Designing an antibody against a Streptomyces WXG100 protein

The target is a Streptomyces protein of the WXG100 family, whose members are associated with type VII secretion, and the sequence used may be just one domain of it. The site is a helical surface rich in charged and polar side chains, and the binder is an antibody Fv with a heavy and a light chain.

Target sequence: MGMNGADLARLRELASKFDGDANQLQGLITSLQTACNDSGGYWTGGKAQQFRAEWESLKPTFDRFVETLRDAGRAARTNADNIDHATN

Starting antibody: VH: EVQLLESGGGLVQPGGSLRLSCAASGFFFSLYDMGWVRQAPGKGLEWVSSITFVGGRTYYADSVKGRFTISRDNSKNTLYLQMNSLRAEDTAVYYCAKIEYKSGSDAMAYWGQGTLVTVSS VL: DIQMTQSPSSLSASVGDRVTITCRASQYISSYLNWYQQKPGKAPKLLIYSASSLYSGVPSRFSGSGSGTDFTLTISSLQPEDFATYYCQQTRNYPWTFGQGTKVEIK

Predicted structure:
């Protein structure tokens, strides 16, 4: 079953959405890491150290989500490119 | 300012091993894919290896697969290339590169100065 | 593996000339094509990514075009500092591959 031009355009939009949201998630991770690092200047002690340690243990999971979103965007774009190439 | 500084090159006999290091600064190292590219004297560029920013995926050129291992230590902002079973054809300047993901594709946006590896008897 | 073939291997041109370098992929790579400049004894610099996007800080006399298998780097008015070797690179599939390079010499 072939895709028409409107369908290809929507598939490319889907790819771009995943790429864009992956970049936003990466920005969020950066913002939180910066805020955590900066907290050392005003919040100290055992509870502060535990809070920062919990963030450090959680960050790898968010990093993996960025990678997953990028993979999904690549997959959608690759499919759009292959369909476009095969039908033109 | 993005800086990448390779080290660990030198003269080694065939069959030997070397470990290259790339110290990174001026950016959040843990958020970027990294790679190695080599250039034999008087020759063109050859991509050698890449590693994702979480360190879960690695990729290698066929010419080095099974002999070279890329790794990273995000806590030390350092990229590594372990080179085993070295051959004369591995003689090259080895560049460390920061990979940027833009518009759905990857590009090697910043490069170090390179470190020379010479494999000869 | 995707082979990248650059043309010409070398060229000589005068300051002010328009210079065109081509890069052909052995397989469809969409727009996953980068261009790099390398001066003697130096590391490469990224010029163009995604076939046609100018990287930050790169002079506007550099431009890229093409899609699919055929790509072009253009220097609209060659300057003395543009003496270098230029490489294309595909990043569509692993292994990533470079073209063999094009050496640009200033007359």
């Amino acid at each position: 079953m072939g895709m028409n031009g409107a369908d290809l355009a929507r598939l490319r939009e889907l790819a771009s959405k995943f790429d864009g949201d992956a970049n936003q998630l990466q920005g969020l991770i950066t913002s939180l890491q910066t805020a955590c690092n900066d907290s050392g200047g005003y919040w100290t002690g055992g509870k502060a150290q535990q809070f920062r340690a919990e963030w450090e243990s959680l960050k790898p999971t968010f990093d993996r989500f960025v990678e997953t979103l990028r993979d999904a965007g690549r997959a959608a774009r690759t499919n759009a490119d292959n369909i476009d190439h095969a039908t033109n | 300012e993005v800086q990448l500084l390779e080290s660990g090159g030198g003269l080694v006999q065939p069959g030997g091993s070397l470990r290259l290091s790339c110290a990174a600064s001026g950016f959040f190292f843990s958020l970027y894919d990294m790679g190695w590219v080599r250039q034999a004297p008087g020759k063109g560029l050859e991509w050698v290896s890449s590693i994702t920013f979480v360190g879960g995926r690695t990729y290698y050129a066929d010419s080095v697969k099974g002999r070279f291992t890329i790794s990273r230590d995000n806590s030390k902002n350092t990229l590594y290339l372990q080179m085993n079973s070295l051959r004369a054809e591995d003689t090259a300047v080895y560049y460390c590169a920061k990979i940027e993901y833009k518009s759905g594709s990857d590009a090697m946006a910043y490069w170090g100065q390179g470190t020379l590896v010479t494999v000869s008897s | 593996d995707i082979q990248m073939t650059q043309s010409p291997s070398s060229l000589s041109a005068s300051v002010g000339d328009r210079v065109t370098i081509t890069c052909r992929a052995s397989q469809y790579i969409s727009s996953y094509l980068n261009w790099y400049q390398q001066k003697p004894g130096k590391a490469p610099k990224l010029l163009i990514y995604s076939a046609s996007s100018l990287y930050s800080g790169v002079p506007s006399r550099f431009s890229g075009s093409g899609s699919g298998t055929d790509f072009t780097l253009t220097i609209s008015s060659l300057q003395p500092e543009d003496f270098a070797t230029y490489y294309c690179q595909q990043t569509r599939n692993y292994p990533w591959t470079f073209g063999q390079g094009t050496k640009v010499e200033i007359k």

Residues are numbered sequentially along each chain. Every structure and binding change here is a computational prediction, not an experimental observation. Each mutant is built on the baseline, the best design so far, and compared with it.

Does heavy G55Y make this antibody a better binder? No, it is predicted to make a worse one. A large aromatic ring replaces a flexible glycine in CDR-H2. Neither the starting antibody nor the mutant can be placed reliably on the target, so there are no contacts to explain the result.

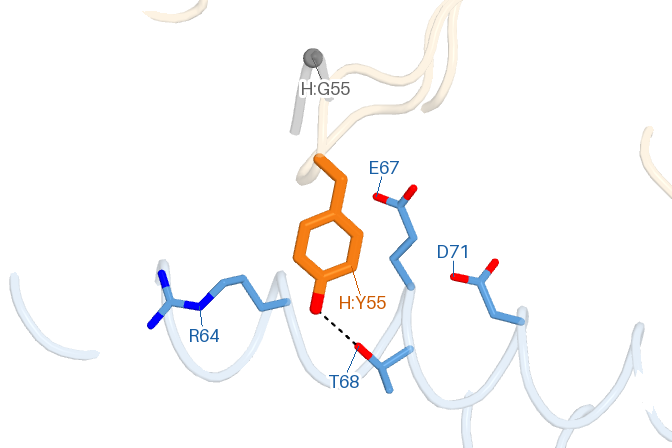
Heavy G55Y, with the old binder laid onto the new pose, showing the old side chain in gray, the new one in orange and target Arg64, Glu67, Thr68 and Asp71 in blue. In every panel, a dashed line is a polar contact in that particular model; the text follows the consensus of the predictions, so the two can differ.

Does predicted binding go up, go down or stay flat with heavy L31F? Down. This CDR-H1 position stays hydrophobic and becomes aromatic, but the antibody still finds no dependable position.

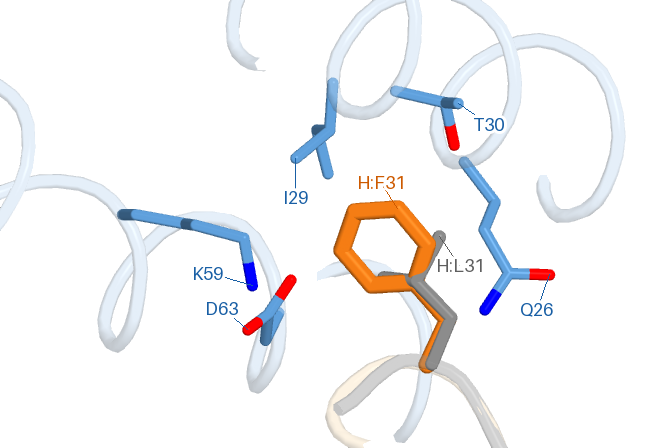
Heavy L31F with target Gln26, Ile29, Thr30, Lys59 and Asp63.

Does combining heavy S30Y with light Y32W raise, lower or preserve binding? It lowers it in the model. The pair adds aromatic bulk to CDR-H1 and CDR-L1 without settling the docking, and neither mutation can be singled out.

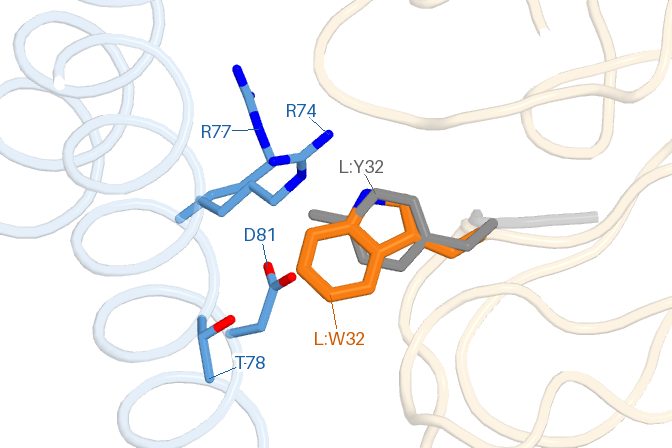
Light Y32W with target Arg74, Arg77, Thr78 and Asp81.

Does heavy S30Q give a better binder? No, the prediction is worse. Glutamine offers hydrogen bonds at a longer reach than serine, but no reliable partner emerges.

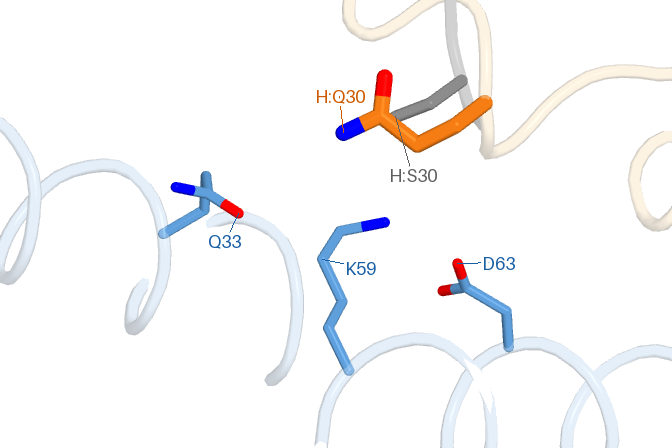
Heavy S30Q with target Gln33, Lys59 and Asp63.

Up, down or flat: where do heavy T52L and light Y28N together take predicted binding? Down. CDR-H2 loses a hydroxyl and CDR-L1 an aromatic ring. With the pose unresolved, either could be responsible.

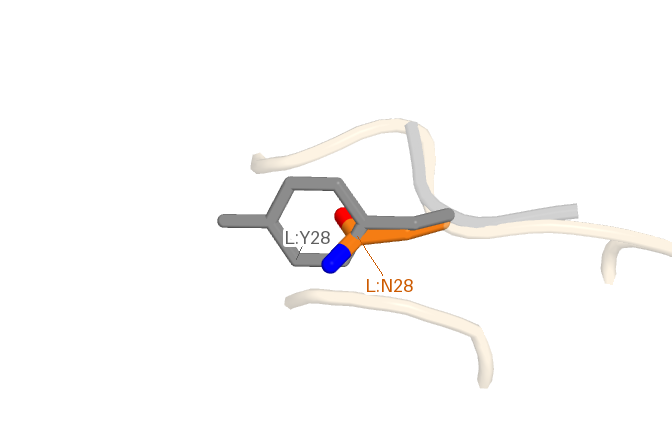
Light Y28N, with the old binder laid onto the new pose and no target residue near enough to draw.

Is binding raised, lowered or preserved by heavy Y101W? Lowered, the model says. Tryptophan gives CDR-H3 a broader ring system without tyrosine's hydroxyl, and the interface remains undefined.

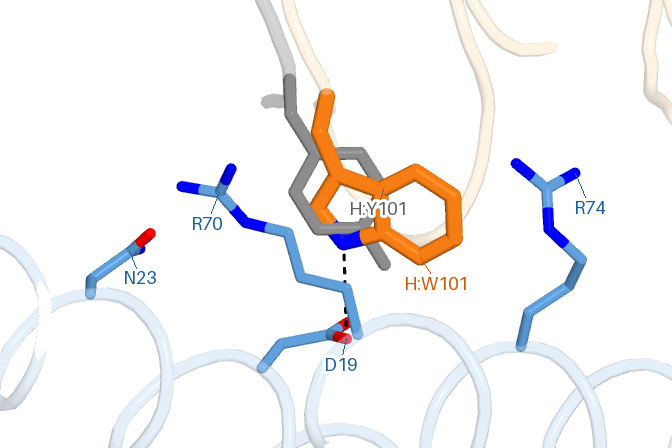
Heavy Y101W with target Asp19, Asn23, Arg70 and Arg74.

Do heavy R57K and light Y32I make a better binder? No, a worse one is predicted. Lysine keeps the positive charge in CDR-H2 with fewer hydrogen bond donors, while isoleucine removes a ring and hydroxyl from CDR-L1. There are no trustworthy contacts to separate their effects.

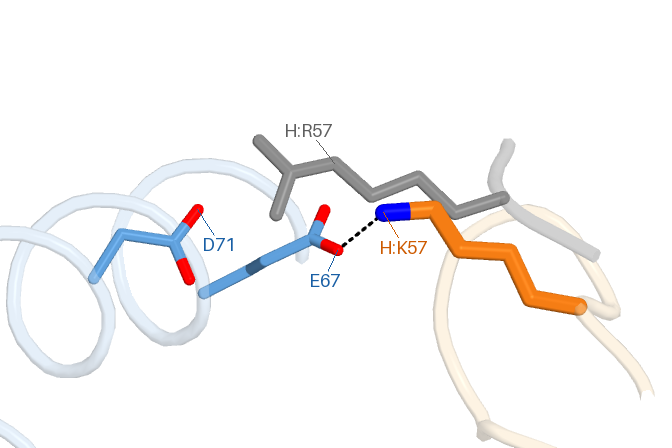
Heavy R57K with target Glu67 and Asp71.

Do heavy S30A and heavy R57Y move computed binding up, move it down or leave it flat? They move it down. The pair takes a hydroxyl from CDR-H1 and a positive charge from CDR-H2, and placement is still uncertain.

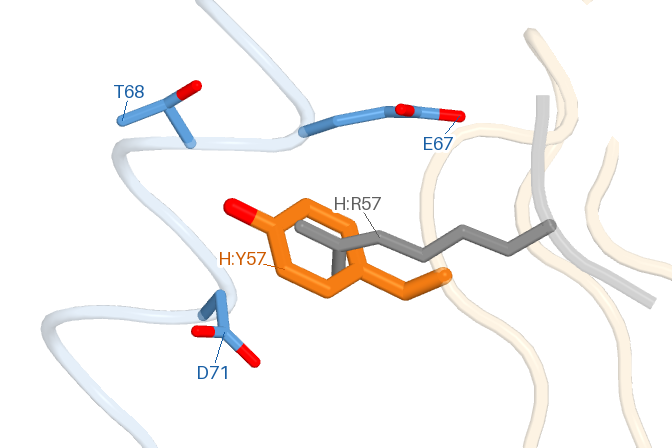
Heavy R57Y with target Glu67, Thr68 and Asp71.

Does heavy V54N raise, lower or preserve binding? It is predicted to lower it. A polar amide replaces a branched hydrophobic side chain in CDR-H2, with no settled pose to show why that hurts.

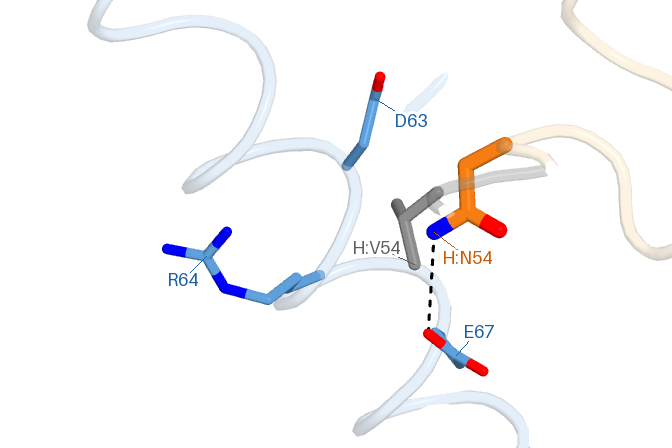
Heavy V54N with target Asp63, Arg64 and Glu67.

Is the antibody a better binder with heavy G104D? No, it is modelled as worse. Aspartate adds negative charge to CDR-H3 and limits backbone freedom, though the ambiguous docking cannot tell us which matters.

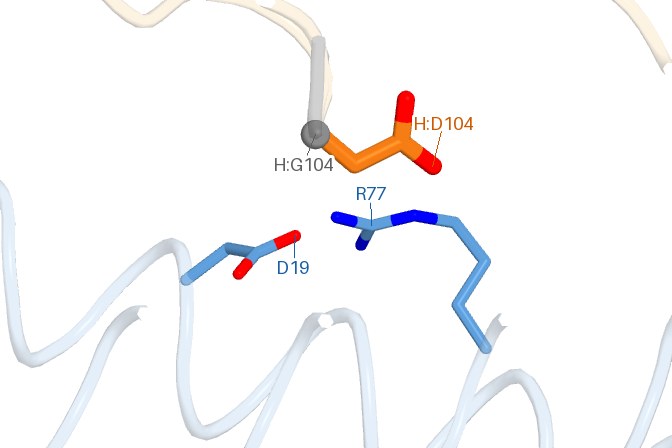
Heavy G104D with target Asp19 and Arg77.

What about heavy G104A with light Y28N: up, down or flat? Predicted binding goes down. CDR-H3 gains just a methyl group, while CDR-L1 loses a ring. The pose stays uncertain and the cause unassigned.

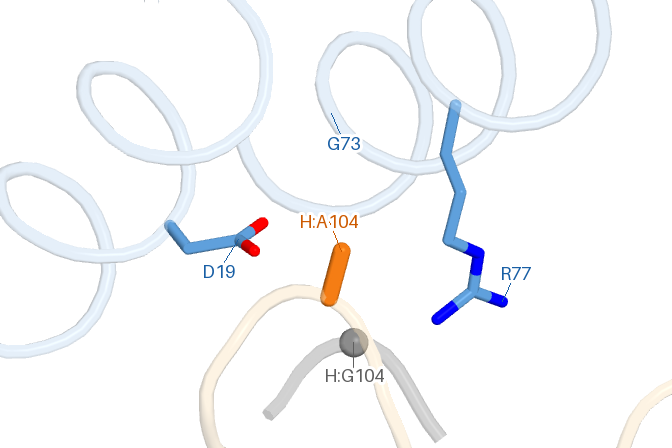
Heavy G104A with target Asp19, Gly73 and Arg77.

Will heavy Y101E raise, lower or preserve binding? The model expects it to lower it. An acid in place of this CDR-H3 tyrosine fails to anchor the antibody, as tryptophan did, so the baseline is still the starting design.

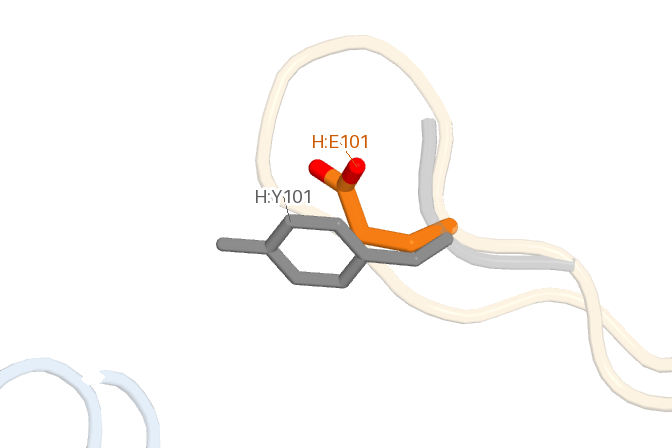
Heavy Y101E, with the old binder laid onto the new pose and no target residue near enough to draw.

Does heavy V54A make a better binder? Yes, a far better one in the prediction. Where the valine version had no dependable pose, heavy Ala54 rests against target Asp63 and its backbone hydrogen bonds to target Glu67. Since asparagine did worse here, size is a plausible explanation: a lone methyl may let CDR-H2 come close enough to the helix for its backbone to bond. This mutant becomes the baseline.

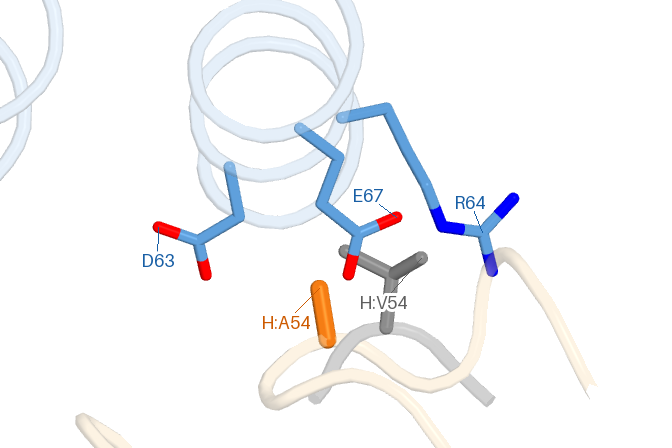
Heavy V54A with target Asp63, Arg64 and Glu67.

On this baseline, does heavy G55Y send binding up, send it down or leave it flat? Up, the model predicts. The glycine only grazed target Glu67. Tyrosine lies against target Arg64 and Glu67, bonds to Glu67 through its backbone and hydrogen bonds to target Thr68. Long charged side chains have carbon stems on which a ring can rest, which may be why it suits this spot.

Contacts shift elsewhere too. Heavy Phe28 meets target Thr30 and Gln33, and heavy Ser30 bonds to target Lys59. Heavy Leu31 stops packing against target Gln26, while heavy Gly56 and light Tyr32 lose bonds to target Glu67 and Asp81, respectively. The same mutation hurt the starting design, so it seems to need alanine next door to bring the loop into place. It is carried forward.

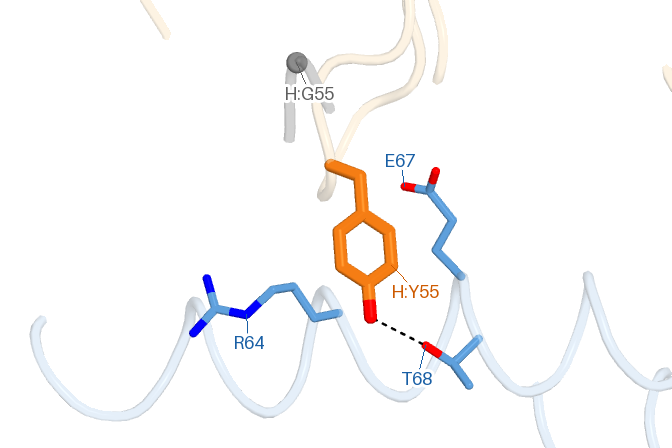
Heavy G55Y, with the old binder laid onto the new pose, beside target Arg64, Glu67 and Thr68.

Do heavy L31F and heavy F53P together raise, lower or preserve binding? They raise predicted binding, although both positions lose contacts. In CDR-H1, leucine touched target Ile29, Thr30 and Lys59 and made a backbone bond to Gln26, whereas phenylalanine sits against Gln26 and Ile29. In CDR-H2, the old phenylalanine covered target Asp63, Val66 and Glu67, and proline keeps only Glu67.

The benefit may lie farther away. Heavy Tyr101 gains a hydrogen bond to target Arg77, light Tyr32 recovers its bond to target Asp81, and heavy Asp33 no longer sits near the like charge of target Glu67. Heavy Phe28 does lose touch with target Gln33. Neither mutation is tested alone on this baseline, so the credit goes to the pair, and both are kept.

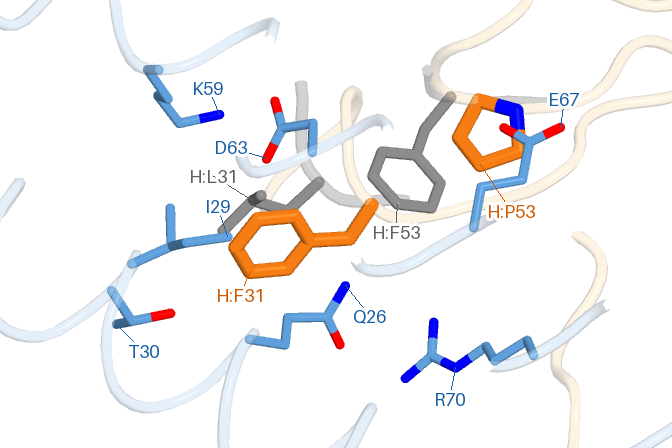
Heavy L31F and F53P with target Gln26, Ile29, Thr30, Lys59, Asp63, Glu67 and Arg70.

Does heavy Y101F make a better binder? No, a worse one is expected. Phenylalanine keeps the ring's contacts with target Asp19, Arg70 and Arg74, but loses tyrosine's hydrogen bonds to target Asp19 and Arg77. A new bond from light Ser30 to target Asp81 does not compensate. The hydroxyl appears to matter, which fits the earlier results with tryptophan and glutamate, so tyrosine stays.

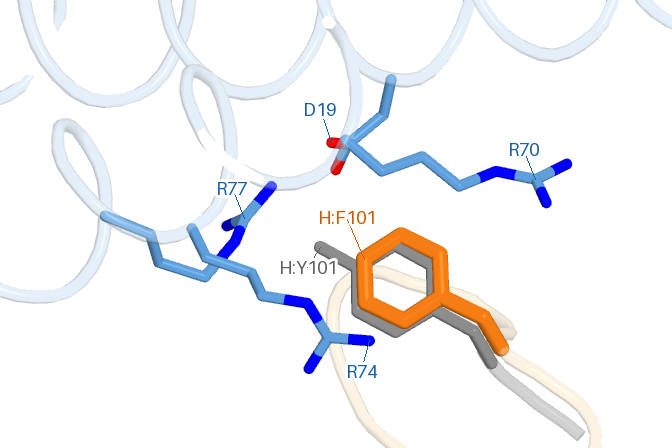
Heavy Y101F with target Asp19, Arg70, Arg74 and Arg77.

Up, down or flat: what does heavy P53A do to predicted binding? Sharply down. Proline sat firmly against target Glu67, and alanine only brushes it. Heavy Asp33 is again close to that glutamate, as it was with phenylalanine at heavy position 53, though light Ser30 gains a bond to target Asp81. Proline's rigid ring may hold CDR-H2 in a shape that keeps the two acids apart, and the baseline retains it.

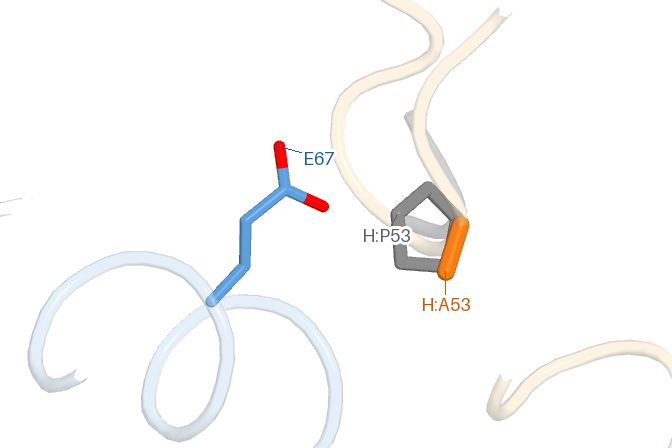
Heavy P53A with target Glu67.

Does heavy E100D raise, lower or preserve binding? It raises it in the model. Neither acid makes a lasting contact with the target from this CDR-H3 position. The gains appear in CDR-H1, where heavy Phe31 now also reaches target Asp63 and Val66, and heavy Tyr32 hydrogen bonds to target Gln26. The shorter side chain may let neighboring loops settle differently, though the contacts do not show how. This mutation is kept.

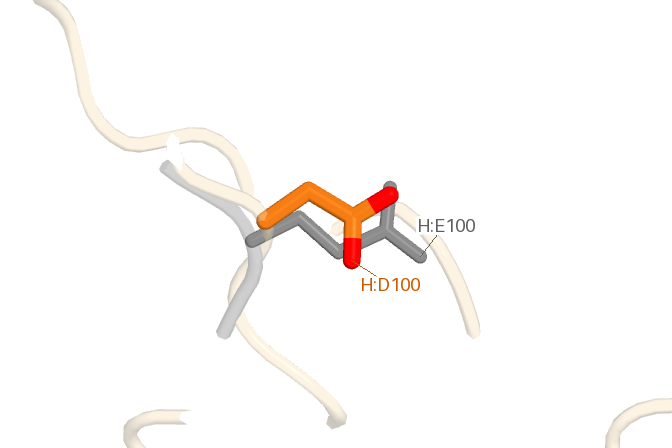
Heavy E100D, with no target residue near enough to draw.

The best design therefore carries heavy L31F, F53P, V54A, G55Y and E100D, with the light chain unchanged. It is predicted to bind far better than the starting antibody, and its modelled interface is well defined.

Final antibody: VH: EVQLLESGGGLVQPGGSLRLSCAASGFFFSFYDMGWVRQAPGKGLEWVSSITPAYGRTYYADSVKGRFTISRDNSKNTLYLQMNSLRAEDTAVYYCAKIDYKSGSDAMAYWGQGTLVTVSS VL: DIQMTQSPSSLSASVGDRVTITCRASQYISSYLNWYQQKPGKAPKLLIYSASSLYSGVPSRFSGSGSGTDFTLTISSLQPEDFATYYCQQTRNYPWTFGQGTKVEIK

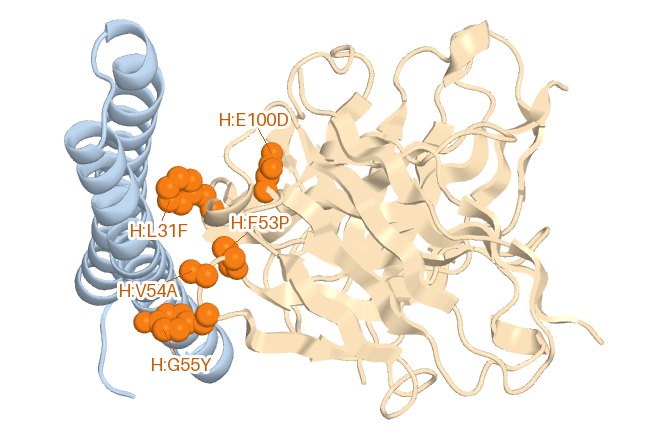
The whole final complex, with the target in pale blue, the binder in pale orange and side chains that differ from the start as orange spheres.

For this target, the predictions favor a CDR-H2 fitted closely around target Glu67. That means a rigid proline at heavy position 53, a small alanine at 54 and, with that alanine present, a tyrosine at 55 reaching target Arg64 and Thr68. On either side, heavy Thr52 hydrogen bonds to target Glu67, and heavy Arg57 forms salt bridges with target Glu67 and Asp71.

In CDR-H1, the favored design sets heavy Phe28 against target Thr30 and heavy Phe31 against a patch that includes target Ile29 and Val66. Hydroxyls supply the polar contacts, heavy Ser30 with target Lys59 and Asp63, and heavy Tyr32 with target Gln26. In CDR-H3, heavy Tyr101 brings both ring and hydroxyl to target Asp19 and the nearby arginines, heavy Asp106 pairs with target Arg74, and the shorter acid is preferred at heavy position 100. Light Ser30 and Tyr32 bond to target Asp81, light Arg92 bonds to target Asn82, and light Tyr28 rests on target His85. Many of these supporting residues are never mutated alone, so their individual worth is less certain.

The predictions argue against valine or asparagine at heavy position 54, alanine at 53, replacing heavy Tyr101, and loop shapes that bring heavy Asp33 near target Glu67. Mutations that fare poorly before the antibody has a settled pose can be worth trying again once it has one.